The target is the DUF6881 domain-containing protein from Zooshikella ganghwensis.

Target sequence: MNYIKARWLHSDKDYPYLIYSEFSEDRYETRKVEVFYNNEYGFASEYKHTAKTRLGLAPIPSIQELQSNPEFEVGILTKEQFENIWITAINQ

Starting nanobody, numbered sequentially along the chain: QVQLVESGGGLVQAGGSLRLSCAASGFTSYPYYMYWYRQAPGKEREWVAAIDVIWAIAEYADSVKGRFTISRDNAKNTVYLQMNSLKPEDTAVYYCYVYDDDDYWGQGTQVTVSA

The predicted pose of the binder on its target:
Amino acid sequence: MNYIKARWLHSDKDYPYLIYSEFSEDRYETRKVEVFYNNEYGFASEYKHTAKTRLGLAPIPSIQELQSNPEFEVGILTKEQFENIWITAINQ
Amino acid sequence: QVQLVESGGGLVQAGGSLRLSCAASGFTSYPYYMYWYRQAPGKEREWVAAIDVIWAIAEYADSVKGRFTISRDNAKNTVYLQMNSLKPEDTAVYYCYVYDDDDYWGQGTQVTVSA
Repeated sequence: MNYIKARWLHSDKDYPYLIYSEFSEDRYETRKVEVFYNNEYGFASEYKHTAKTRLGLAPIPSIQELQSNPEFEVGILTKEQFENIWITAINQ
Repeated sequence: QVQLVESGGGLVQAGGSLRLSCAASGFTSYPYYMYWYRQAPGKEREWVAAIDVIWAIAEYADSVKGRFTISRDNAKNTVYLQMNSLKPEDTAVYYCYVYDDDDYWGQGTQVTVSA
């Protein structure tokens, strides 16, 4: 499993400003957390999702592709870092 | 009320260019994927292009690769289809489409490419 955090640099309240993604070796998401400007957490997995958040239907782009987009600041996470945000999102 | 509104269609000579827009409104959440389809007279509706709204990653039907470019402007909830090197076979009604628990289609915009 691979884990990333992306800060999405925008000011539109309808879009998340933080995205945390867990994805398999084929780069398909298995869990996701989105943080919105109102401090609302959205989450998605194979089994459950909140109203605004869905797993992606396409492979996650390479880190190089993501980092080349000036709209994003992207970093790699550990499994533990992802699990901490996941537990926060599902217990909100 | 959910709405998808296409614009930018018209008449153009072969080899010319057009830019289509699709403005989305009334959705409870933002659409994750936005699509362009087209339908020529007497033919089935066919997929043309798709964009992942988050990552701005585009995919294209083979018939339009290298000529068409899909892009998005999330501040306006708008997706664009830049069509270059147009051919008479690109003549069709172009539809914007979103799936979000249901199918949502725009009313379409006519593109006519004369020889």

All structures and binding outcomes described here are computed predictions rather than measurements.

## Design 1: Y33->W

Binder Y33, in CDR1, rests against target G56 and L57 and hydrogen-bonds to the L57 backbone. Engineered into the starting design, Y33->W is predicted to loosen binding greatly. The variant cannot be placed reliably on the target. Tryptophan lacks the hydroxyl and is bulkier, either of which could spoil the fit against this loop.

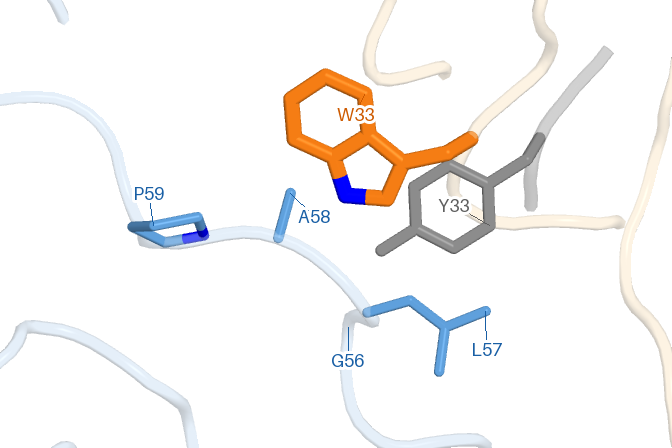
Y33->W beside target G56, L57 and A58, with the old side chain gray, the new one orange and target residues blue. Throughout, dashed lines are the polar contacts of just the one model drawn; only those that persist from model to model count as bonds in the text.

## Design 2: D100->Y

Binder D100, in CDR3, forms a salt bridge with target R54. Y at this position is predicted to be detrimental to binding. No dependable binding mode emerges, perhaps because a large ring is hard to accommodate here.

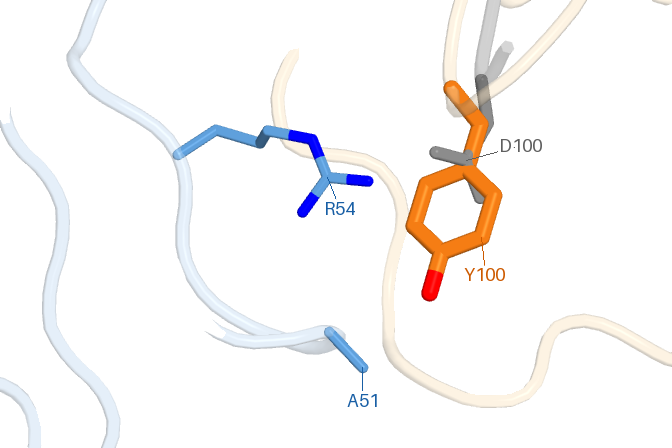
D100->Y near target A51 and R54.

## Design 3: D100->N

The same aspartate, paired with target R54, becomes its neutral amide. With D100->N, the binder is expected to bind much better, and this becomes the running best. N100 makes no lasting target contact, while binder Y30 gains packing against target E34. The contacts do not explain so large a gain, though removing one of several adjacent negative charges may ease repulsion within CDR3.

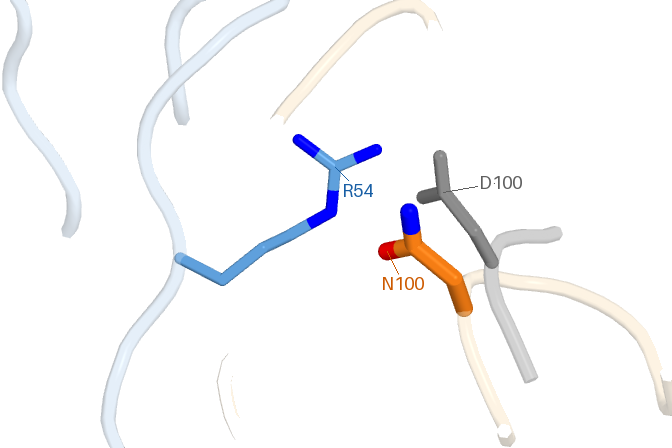
D100->N near target R54.

## Design 4: I57->G

Binder I57, in CDR2, lies against target P61. With I57->G in place, the binder falls far short of the running best in predicted binding. Its position on the target is uncertain. Glycine removes a nonpolar contact and may make CDR2 too flexible.

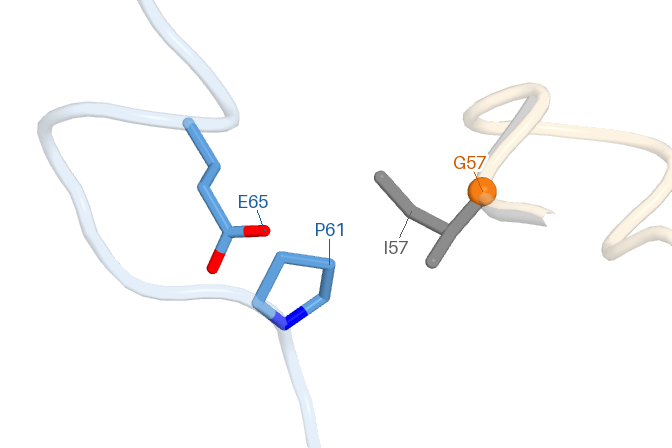
I57->G, laid onto the earlier design's pose, near target P61 and E65.

## Design 5: I57->F

The isoleucine next to target P61 is now exchanged for an aromatic residue. The sequence containing I57->F is modelled to bind much more loosely, with no trustworthy arrangement of the complex. Hydrophobicity alone seems insufficient, so isoleucine's branched shape may matter.

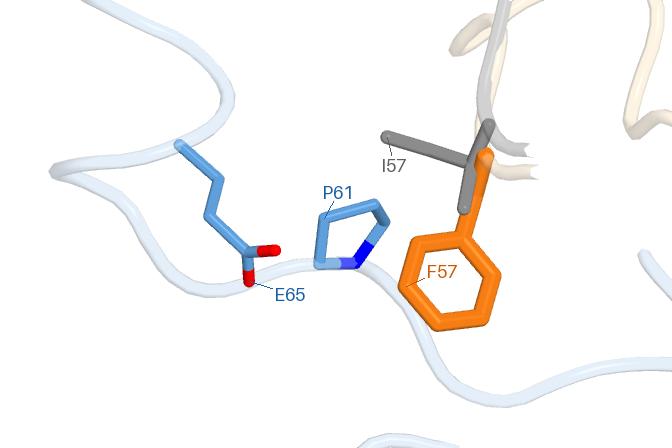
I57->F near target P61 and E65.

## Design 6: Y30->T

Binder Y30, in CDR1, contacts target Y15, P16 and E34 and hydrogen-bonds to E34. Judged against the running best, this variant's predicted hold is far looser. No clear binding geometry is found. Threonine keeps a hydroxyl but is probably too short to reach target E34 or replace the ring.

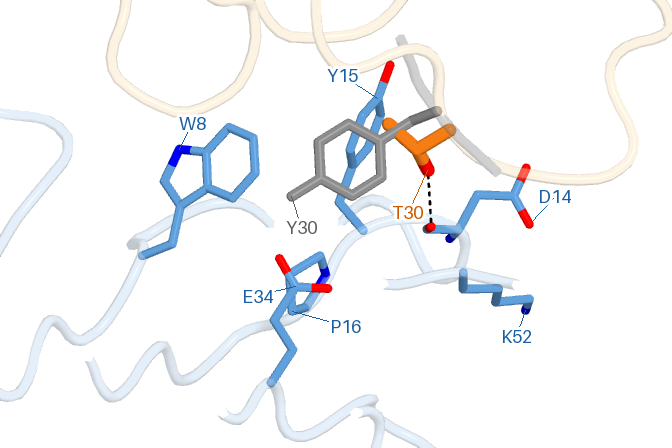
Y30->T among target W8, Y15, P16 and E34.

## Design 7: Y32->K

Binder Y32, in CDR1, hydrogen-bonds to target E34 and the R54 backbone and lies along R54. Introducing Y32->K weakens computed binding. K32 instead hydrogen-bonds to the backbone of target K52, as binder S29 now does too. Despite its charge, the lysine does not pair with target E34, and the new bonds apparently fail to compensate for the tyrosine.

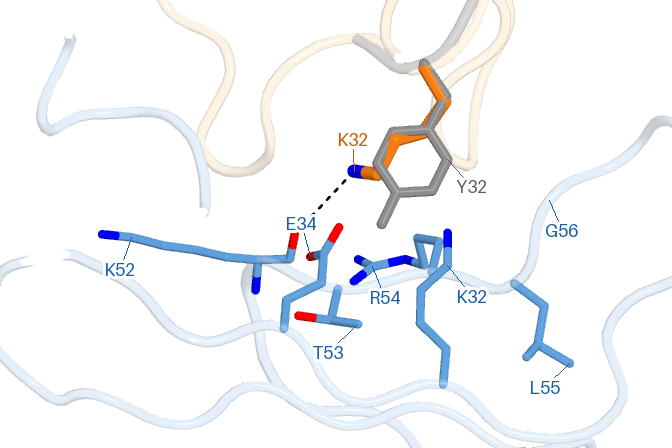
Y32->K near target E34, K52 and R54.

## Design 8: Y30->G

This replacement removes the binder side chain that meets target Y15, P16 and E34. It is predicted to be highly detrimental, and the complex is left poorly defined. Losing both the ring and its hydrogen bond is the likely cause.

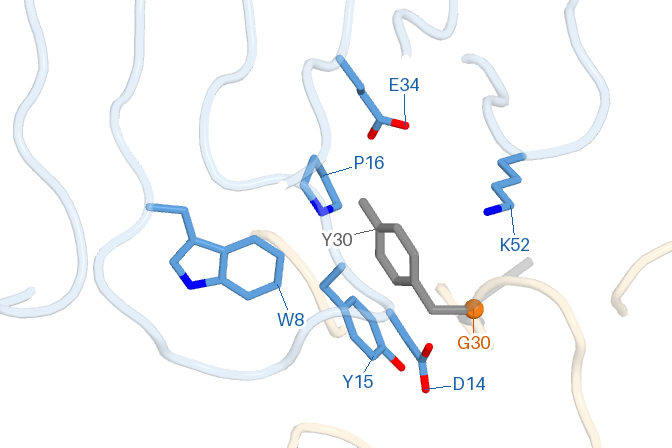
Y30->G among target W8, Y15, P16 and E34.

## Design 9: D101->T

Binder D101, in CDR3, supplies the remaining salt bridge to target R54. With D101->T, the binder is expected to bind far worse. The variant has no reliable placement. With position 100 already neutral, this acid may be needed to hold the target arginine.

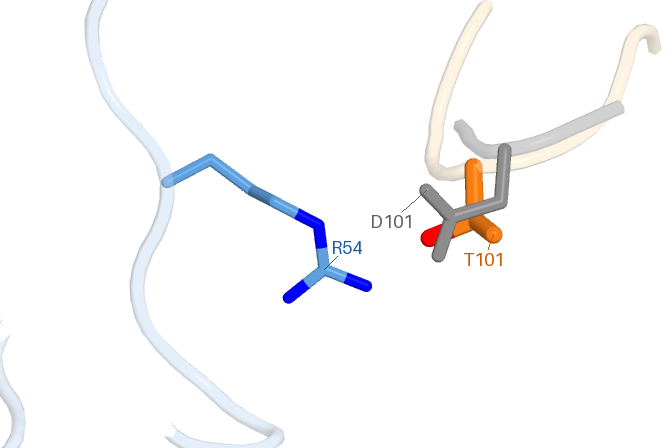
D101->T, laid onto the earlier design's pose, near target R54.

## Design 10: Y32->R

Arginine replaces the binder tyrosine that links target E34 and R54. The variant underperforms the running best by a wide predicted margin, and its binding mode is unresolved. As with lysine, a flexible cation seems a poor substitute for the ring, possibly because target K32 and R54 are nearby and also positive.

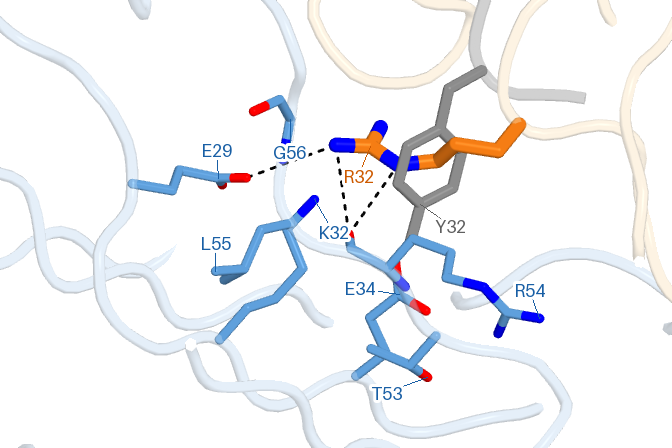
Y32->R near target K32, E34 and R54.

## Design 11: V53->I

Binder V53, in CDR2, only grazes target W8 and Y15. The sequence containing V53->I is predicted to bind more tightly and becomes the running best, retaining N100. I53 is just as peripheral, so the contacts do not account for the gain. The extra carbon may improve packing within the binder.

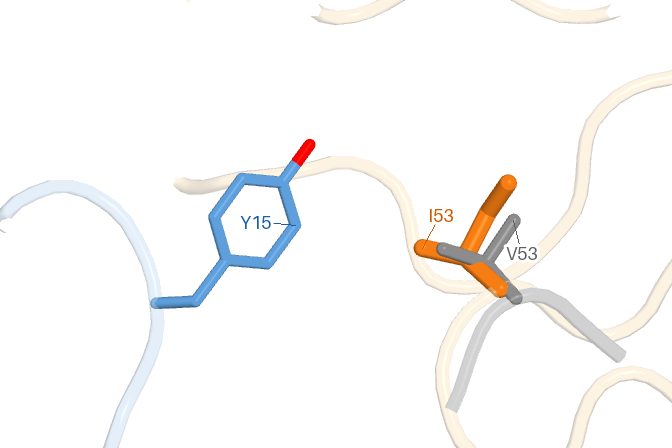
V53->I near target Y15.

## Design 12: Y30->R

In the running best, binder Y30 touches target Y15, P16, E34 and F36 and hydrogen-bonds to E34. The Y30->R variant's modelled hold is much looser. No convincing complex results. Arginine could in principle pair with the glutamate, but this largely aromatic site appears to need a ring.

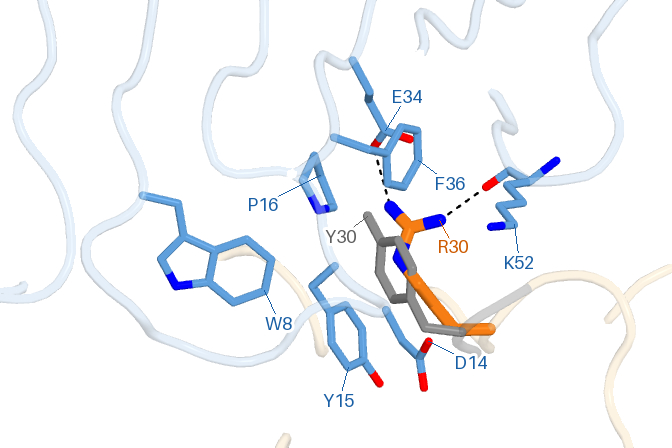
Y30->R among target Y15, P16, E34 and F36.

## Design 13: S29->G

Binder S29, in CDR1, sits against target K52. Engineered into the running best, S29->G tightens predicted binding and is carried forward with I53 and N100. G29 only brushes target K52, while binder T28 now meets target A51. Glycine's backbone freedom may let CDR1 settle more comfortably against this loop.

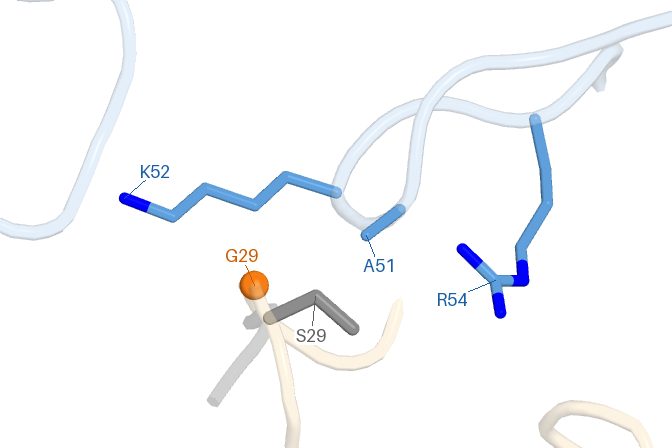
S29->G near target A51, K52 and R54.

## Design 14: Y30->R

This replacement is repeated with G29 present, where binder Y30 contacts target W8, Y15, P16 and E34 and hydrogen-bonds to E34. It is predicted to be strongly detrimental. R30 touches only target Y15. Binder N74 gains contact with target W8, but binder I54 loses target F72 and binder W55 loses target I60. Removing the tyrosine thus seems to disturb CDR2 as well.

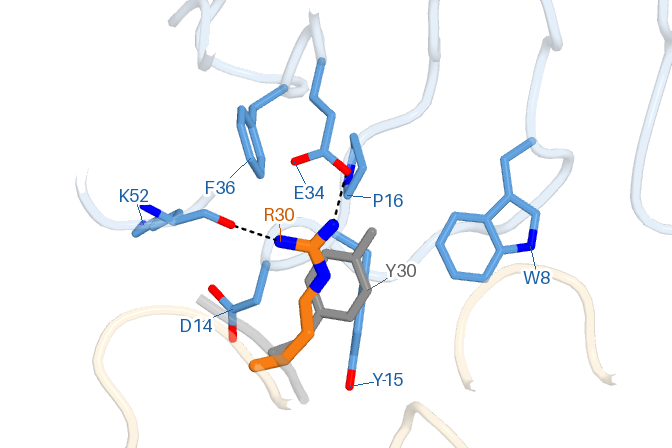
Y30->R among target W8, Y15, P16 and E34.

## Design 15: I57->S

Binder I57 now has only marginal contact with target P61. With I57->S, the binder is expected to bind much worse. Serine is similarly marginal, but binder Y30 loses target W8 and binder W55 loses target I60. Together with the glycine and phenylalanine results, this suggests that isoleucine helps shape CDR2.

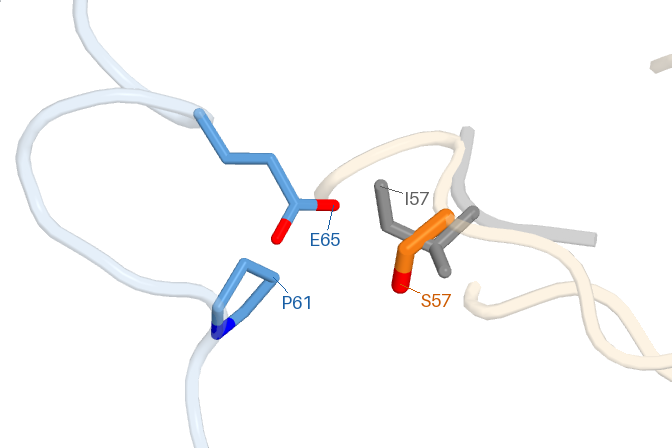
I57->S near target P61 and E65.

## Design 16: P31->I

Binder P31, in CDR1, has no persistent target contact. With P31->I, computed binding falls well below that of the running best. The I31 backbone hydrogen-bonds to target Y15, and binder Y32, I53 and W55 gain contacts with target T53, Y15 and I19, respectively. However, binder T28, Y30 and Y33 lose target A51, W8 and A58, respectively. Proline's rigidity probably keeps the neighbouring tyrosines aligned.

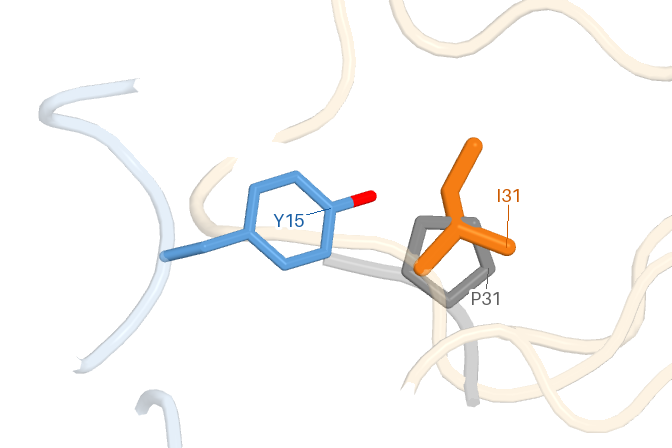
P31->I near target Y15.

## Design 17: I54->F

Binder I54, in CDR2, nestles against target W8, I19 and F72. The sequence containing I54->F is predicted to bind far more loosely. F54 keeps these partners and adds target A6, and binder T28 gains target K52. Yet binder Y30 loses its packing against target E34, and binder W55 loses target I60. The larger ring may overfill the site and displace the binder.

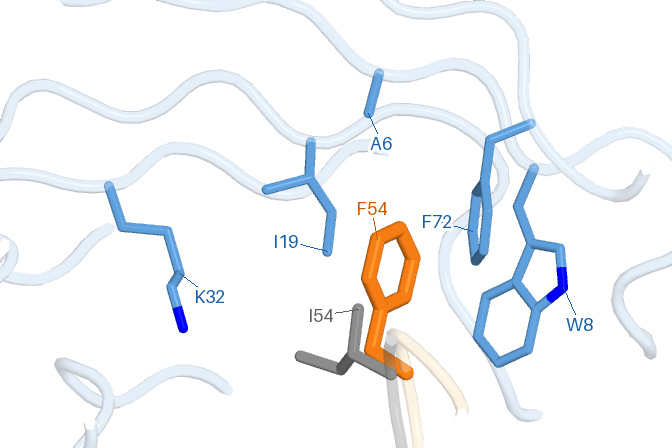
I54->F among target A6, W8, I19 and F72.

## Final design and interface preferences

The overall best is design 13, which carries S29->G + V53->I + D100->N and is predicted to bind far better than the start, with a confidently modelled interface.

Final sequence: QVQLVESGGGLVQAGGSLRLSCAASGFTGYPYYMYWYRQAPGKEREWVAAIDIIWAIAEYADSVKGRFTISRDNAKNTVYLQMNSLKPEDTAVYYCYVYNDDDYWGQGTQVTVSA

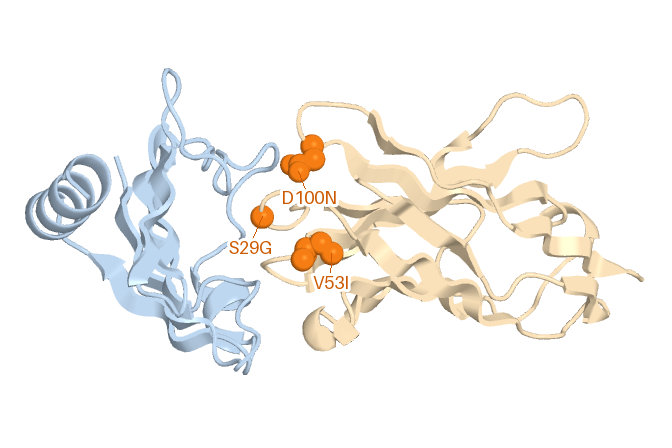
The final complex, with the target pale blue, the binder pale orange and the side chains that differ from the start as orange spheres.

The predictions favor tyrosine at binder positions 30, 32 and 33, where a ring can combine packing with hydrogen bonding. Y30 covers target W8, Y15 and P16, both Y30 and Y32 bond to target E34, and Y32 and Y33 engage the backbone of the target loop from R54 to A58.

In CDR2, they favor isoleucine at 54 against target W8, I19 and F72. Binder W55 covers the nonpolar patch of target A6, I60, P61, L66 and F72, while CDR3 needs an acid at 101 for target R54. Framework R72 pairs with target E71, and framework N74 and N77 meet target Y15. These framework residues and W55 were never varied, so their importance is inferred from contacts alone.

Where direct contact is light or absent, the predictions favor G29, P31, I53, I57 and N100 in the binder, probably for their effects on loop shape and charge. They disfavor small residues at 30 or 57, cations at 30 or 32, and larger aromatic side chains at 33, 54, 57 or 100, even where the added bulk reaches more of the target.